The target is a metallo-beta-lactamase domain-containing protein from Porphyromonas, and the sequence used may cover just one domain. The binder is a 124-residue nanobody, numbered sequentially rather than by an antibody scheme.

Target: MDSTYIHRPSFAAHRLIIGETSFSYPLLWLDTTSGCWELSSFSHESEAVVFLSGSLLLCPADLSPHLPADTQSVTLSEMQSRLHLLQTVPVHLYHFPTVSSLAHLLR

Starting nanobody: QVQLVESGGGLVQAGDSLTLSCAASGRTYSIFTSGWFRQHPGKEREFVASISRLTGRTYYADSVKGRFTISRDDVKNMVYLQMNSLKPEDTAVYYCAAWRGLIHSDRAEEYDYWGQGTQVTVSS

Co-folded model of the target and the binder:
Amino acid sequence: MDSTYIHRPSFAAHRLIIGETSFSYPLLWLDTTSGCWELSSFSHESEAVVFLSGSLLLCPADLSPHLPADTQSVTLSEMQSRLHLLQTVPVHLYHFPTVSSLAHLLR
Amino acid sequence: QVQLVESGGGLVQAGDSLTLSCAASGRTYSIFTSGWFRQHPGKEREFVASISRLTGRTYYADSVKGRFTISRDDVKNMVYLQMNSLKPEDTAVYYCAAWRGLIHSDRAEEYDYWGQGTQVTVSS
Repeated sequence: MDSTYIHRPSFAAHRLIIGETSFSYPLLWLDTTSGCWELSSFSHESEAVVFLSGSLLLCPADLSPHLPADTQSVTLSEMQSRLHLLQTVPVHLYHFPTVSSLAHLLR
Repeated sequence: QVQLVESGGGLVQAGDSLTLSCAASGRTYSIFTSGWFRQHPGKEREFVASISRLTGRTYYADSVKGRFTISRDDVKNMVYLQMNSLKPEDTAVYYCAAWRGLIHSDRAEEYDYWGQGTQVTVSS
């Protein structure tokens, strides 16, 4: 039995931002069973990935999205931990094509 | 709703140490930034220290760096302020504060939840 999750779009971008930290070339997908975002490293040449130039920002759903002036880069493991802790509350995923653009709500 | 309750204030002599505690209850899982502010008589509340739940990073006002330490205990939902080498100018009402924001702020108007305050008095 083939899983439809293999063919669902995932979001990749140049950066993922949570608070004041960032991770380069994220691959994010929504686990429909848990309703939570999961994170891995994006490697190029995958066919099922929607690549969005710019930054992805994940923040609590009841807060307005805001890009920080600076971020500190963190490891994949560190960003995964922050992703899981943040999702103790509902979150929204936004896309910022450039640092000066309006946020585009993805989910 | 989140409720914050401070404890540990009191009268001490200059050079003494004192630990303030802040107990949080309610929807504490939604809080990502906690901090301490203080208010001197006739003045506005000023920032003392803050800590991020996501990263554990701490921030301090210049006037307390090296003397005060903020920490948290996620299991007990406690935030602490260890105050060493206390000076008469540290005399103030100390307030625990918290908000849902993911980044540091030293501005009191950014914080959503506040405790009742605890008096710290440092005599010379």

The site combines the target's Ile18 to Thr21, a stretch from Pro60 to Gln72, and a helix bearing Arg82, Leu85, Leu86 and Thr88, followed by Val89. No binder here has been made or assayed; all structures and binding effects are predictions. Each mutant is compared with the parent, the best design so far. Edited residues are the binder's, and the partners they touch are the target's.

We begin in CDR3 with L102H/I103H. Leu102 rests against Gly19, Cys59, Pro60 and Leu86, and Ile103 against Glu20. The mutant ranks far lower, with no reliable binding pose. Two polar rings may be poor substitutes for aliphatic packing.

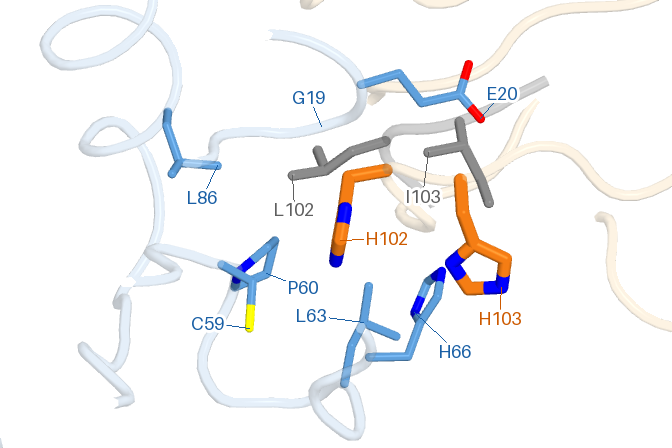
L102H/I103H near Gly19, Glu20 and Pro60, with old side chains gray, new ones orange and target residues blue. The close-ups each come from a single predicted structure, whose polar contacts are dashed; the description keeps to bonds found in a majority of the models.

L102V/I103L replaces the same two residues. This pair is predicted to bind better and becomes the parent. Val102 keeps Gly19 and Pro60, while Leu103 touches Gly19 as well as Glu20. The reshaped hydrophobic pair probably fits more comfortably, though neither edit can be credited alone.

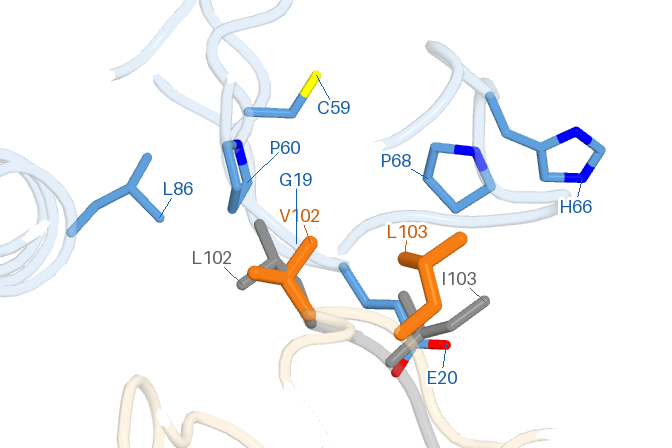
L102V/I103L beside Gly19, Glu20 and Pro60.

In S30D/R100P, CDR1's Ser30 grazes Val89 and CDR3's Arg100 forms a salt bridge with Asp62. The change is computed to be strongly unfavorable, and the pose becomes uncertain. Proline cannot pair with Asp62 and restricts the backbone, while aspartate brings charge near a hydrophobic residue; either could be responsible.

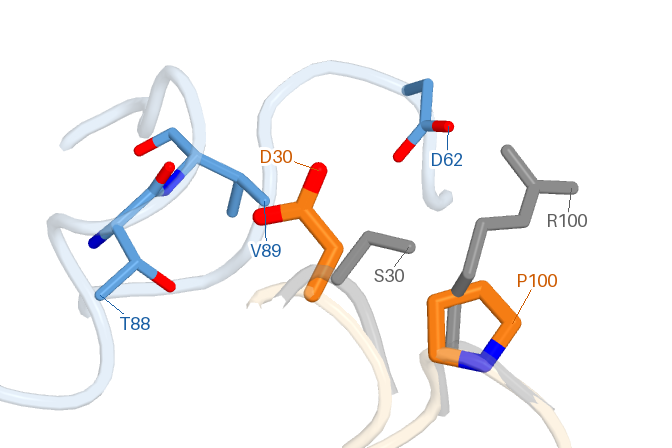
S30D/R100P on the parent's pose, with Asp62 and Val89.

Next comes Y29R/G101N. Tyr29 makes a backbone hydrogen bond to Thr88 and leans on Val89; Gly101 brushes Leu63. The edits are predicted to be tolerated, with no clear gain, so the parent stays. Arg29 keeps the backbone bond and lies against Thr88, Asn101 meets Leu63, and Leu103 loses Glu20. Gains and losses may cancel.

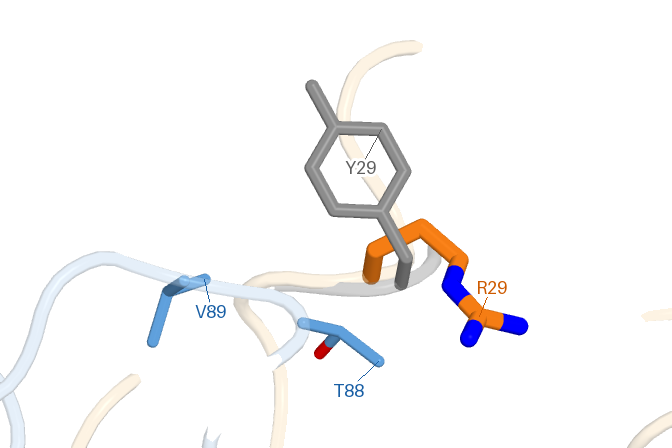
Y29R beside Thr88 and Val89.

R57I alters a CDR2 arginine that now only skims Glu20 and Gln72. The mutant comes out ahead in the prediction and is carried forward. Ile57 lightly touches those residues and Thr21, and Leu103 gains Pro68. A compact side chain may let the neighboring loop settle better than a long, flexible one does.

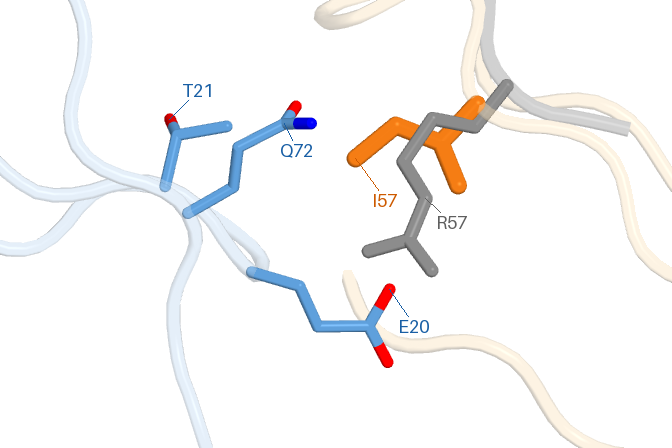
R57I near Glu20, Thr21 and Gln72.

F32T/L103N involves two loops: CDR1's Phe32 sits on Pro60, Leu86 and Val89, and Leu103 on Gly19, Glu20 and Pro68. Much worse binding is predicted, without a trustworthy pose. Smaller, polar side chains probably give up too much hydrophobic contact.

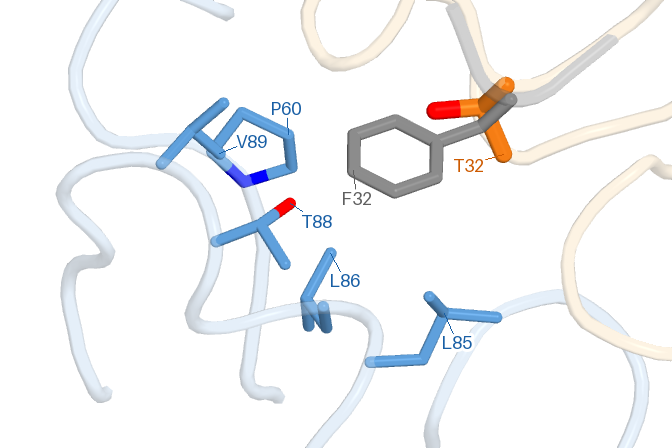
F32T on the parent's pose, with Pro60, Leu86 and Val89.

Consider R53M/R100V, where CDR2's Arg53 lies along Leu85 and Arg100 pairs with Asp62. The prediction puts this mutant far behind and finds no dependable pose. Valine, like proline, cannot form the salt bridge, which is a plausible cause, although the edit at 53 may contribute.

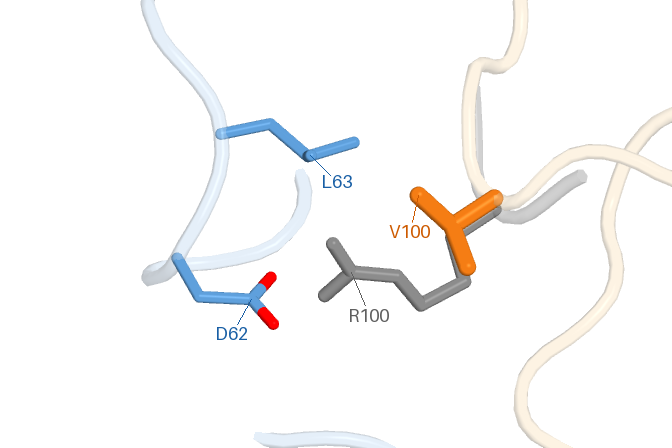
R100V on the parent's pose, with Asp62 and Leu63.

Y29F/F32L changes the two CDR1 aromatics that share Val89, with Tyr29 also bonding to Thr88 and Phe32 covering Pro60 and Leu86. It is predicted to be very damaging, leaving the pose unresolved. Since position 29 accepted arginine earlier, suspicion falls on position 32, where leucine may not replace a broad, flat ring.

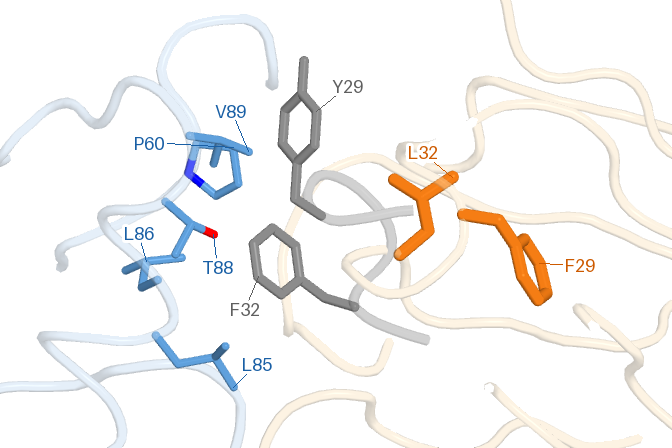
Y29F/F32L near Pro60, Leu86, Thr88 and Val89.

For Y59I/V102Y, the starting points are Tyr59, at the fringe of Glu20, and Val102, against Gly19 and Pro60. This mutant ranks lower. Ile59 has no lasting contact, while Tyr102 adds Ile18 and Cys59 and the binder's His104 meets Glu20. However, Tyr29 loses its bond to Thr88, suggesting that the bulky ring shifts the binder. More contacts need not mean a better fit.

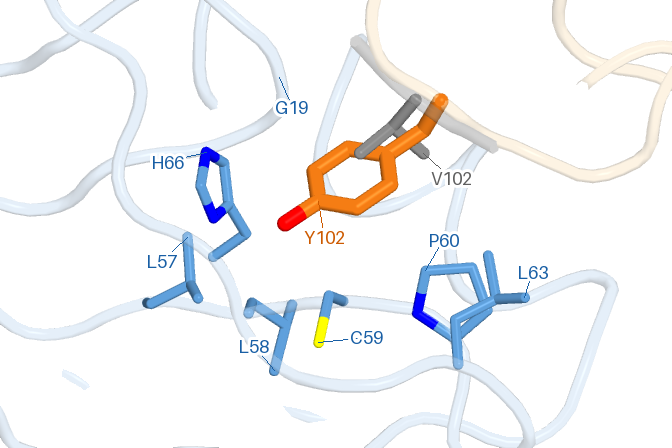
V102Y among Gly19, Cys59, Pro60 and Leu63.

Y29M/R53T addresses the helix side, where Tyr29 meets Thr88 and Val89 and Arg53 meets Leu85. The result is computed to be highly unfavorable, and no convincing pose emerges. Both mutants lacking Arg53 have fared badly, hinting that it matters, but each carries a second edit.

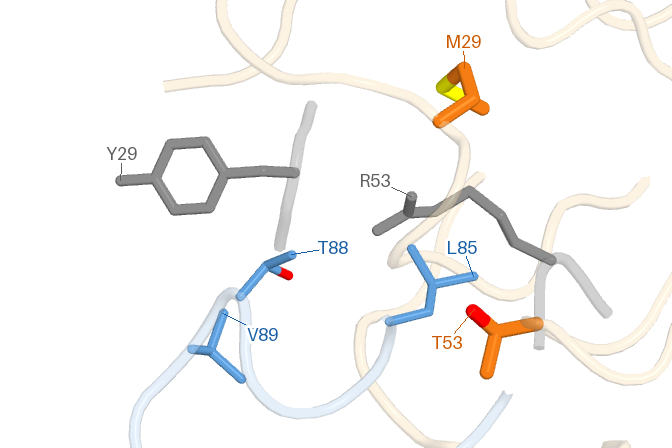
Y29M/R53T on the parent's pose, with Leu85, Thr88 and Val89.

In T55S/W99S, CDR2's Thr55 presses on Thr21 and Arg82, whereas CDR3's Trp99 has no persistent partner. The combination is predicted to be advantageous and becomes the new parent. Ser55 touches the same residues more lightly, and Ser99 stays off the target. The contacts do not explain the gain; relief of crowding or a change in CDR3 shape is possible.

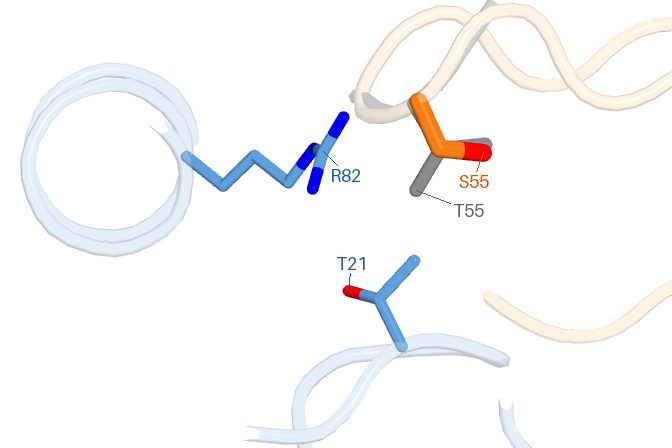
T55S between Thr21 and Arg82.

L54H replaces a CDR2 leucine nestled against Leu85 and Leu86. It ranks much lower, and the binder can no longer be placed with confidence. As a lone edit it is informative: this leucine-rich patch appears to reject a polar ring.

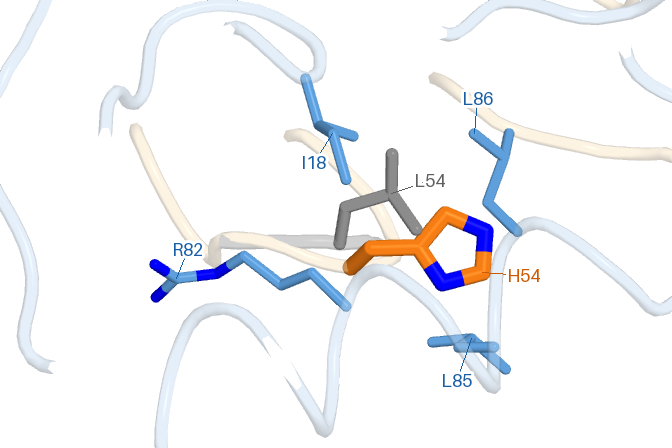
L54H on the parent's pose, with Arg82, Leu85 and Leu86.

Now take I57R/V102E. Ile57 rests on Gln72 in this parent, and Val102 on Gly19 and Pro60. The mutant comes out behind in the prediction. Arg57 merely brushes Glu20, and Glu102 touches Gly19 and Cys59 but loses Pro60. Undoing the earlier edit at 57 and putting a charge on a largely nonpolar surface probably both cost something.

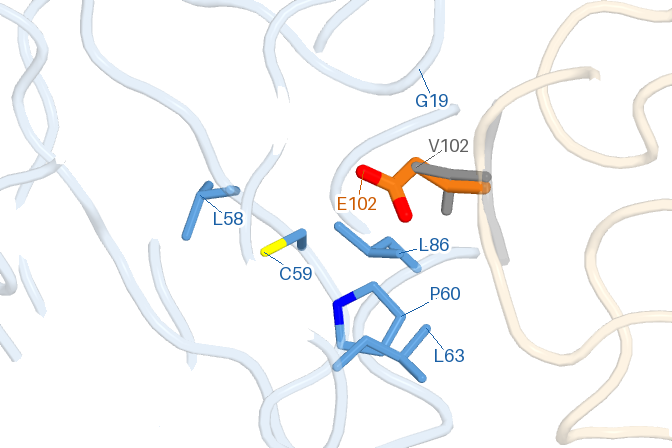
V102E near Gly19, Cys59 and Pro60.

F32V/L103F edits Phe32, on Pro60, Leu86 and Val89, together with Leu103, now against Gly19, Glu20, His66 and Pro68. The pair is predicted to be severely damaging, with no credible pose. Both positions remain hydrophobic, so shape is the likely problem: valine may be too small and phenylalanine too large.

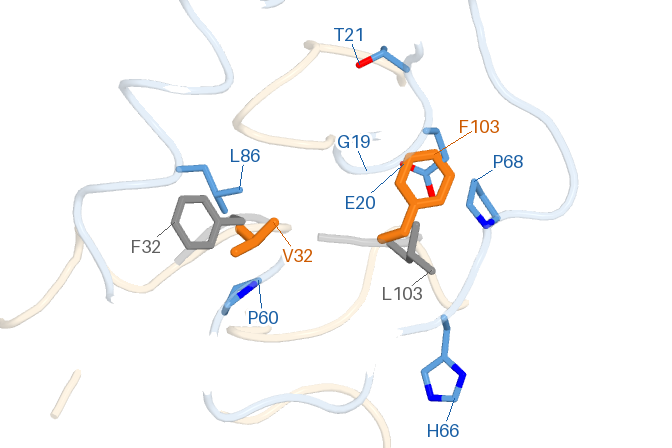
F32V/L103F on the parent's pose, with Gly19, Pro60, Pro68 and Leu86.

L103R changes only that leucine, with its four partners unchanged in the parent. The mutant is predicted to bind far worse. Arg103 retains Gly19 and Pro68 but loses Glu20 and His66, and no salt bridge to the glutamate appears. The position seems to reward leucine's fit over a complementary charge.

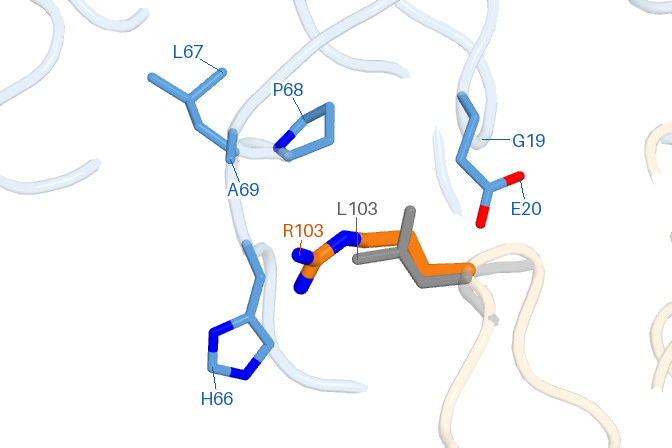
L103R beside Gly19, Glu20, His66 and Pro68.

S55Q/Y59V concerns two light CDR2 contacts, Ser55 with Thr21 and Arg82, and Tyr59 with Glu20. It falls far behind in the prediction, with the pose in doubt. Glutamine may not fit the gap at 55, although losing the tyrosine could also matter.

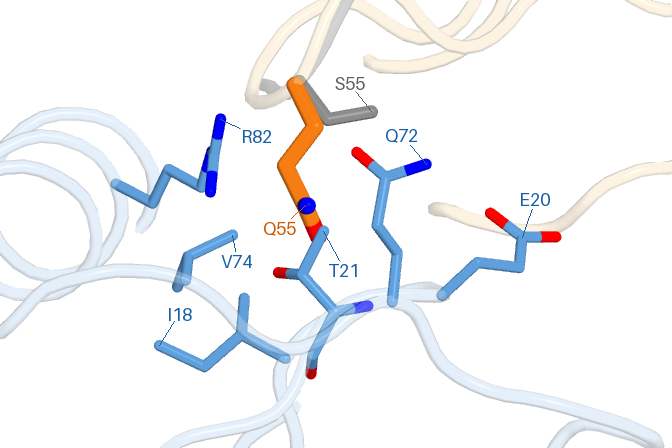
S55Q on the parent's pose, with Thr21 and Arg82.

S55N/I57L pairs the same serine with Ile57, the partner of Gln72. This is computed to be very unfavorable, and no firm pose is found. Extra bulk at 55 is again a suspect, but leucine's different branching could disturb position 57.

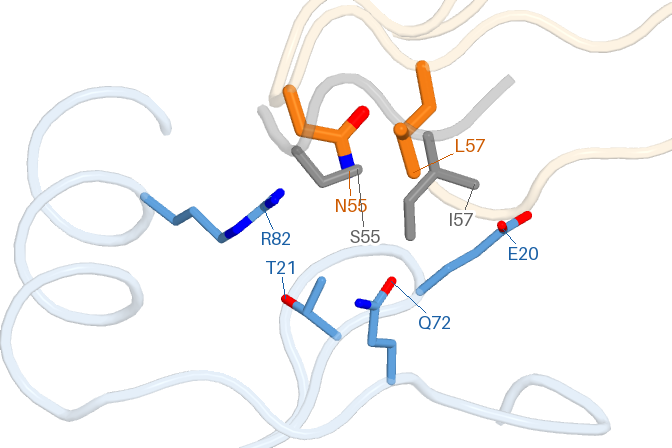
S55N/I57L near Thr21, Gln72 and Arg82.

F32Y/S55T adds a hydroxyl to the ring on Pro60, Leu86 and Val89, and a methyl to the serine near Thr21 and Arg82. The mutant ranks far lower. Tyr32 hydrogen-bonds to Thr88 and the backbone of Leu85 and Leu86, but loses Pro60. Thr55 presses on both its neighbors and makes a backbone hydrogen bond to Arg82. The new bonds may not repay the cost of burying a hydroxyl and disturbing the packing.

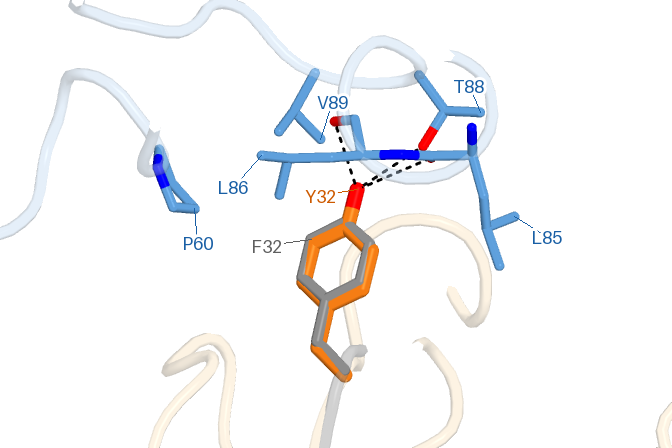
F32Y near Pro60, Leu85, Leu86 and Thr88.

The best design overall carries T55S/R57I/W99S/L102V/I103L. It ranks far higher than the starting nanobody, and its predicted interface is a confident one.

Final nanobody: QVQLVESGGGLVQAGDSLTLSCAASGRTYSIFTSGWFRQHPGKEREFVASISRLSGITYYADSVKGRFTISRDDVKNMVYLQMNSLKPEDTAVYYCAASRGVLHSDRAEEYDYWGQGTQVTVSS

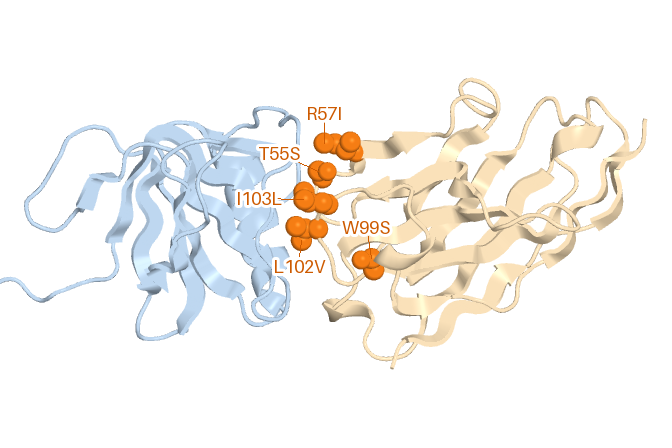
The final complex, with the target pale blue, the binder pale orange and side chains that differ from the start as orange spheres.

For this target, the predictions favor well-fitted hydrophobic side chains. The binder's Phe32 covers Pro60, Leu86 and Val89, and Leu54 meets Leu85 and Leu86. In CDR3, Val102 fits Gly19 and Pro60, and Leu103 lies among Gly19, Glu20, His66 and Pro68. Around them, the favored arrangement has Arg100 paired with Asp62, Arg53 along Leu85, Ile57 by Gln72 and a small serine at 55, with backbone hydrogen bonds from position 29 to Thr88 and from His104 to Glu20.

The clearest things to avoid, by these predictions, are histidine at 54 and arginine at 103, each tried alone. Paired edits also argue, less directly, against replacing Phe32, Arg53 or Arg100, enlarging position 55, or putting rings or polar side chains at 102 and 103.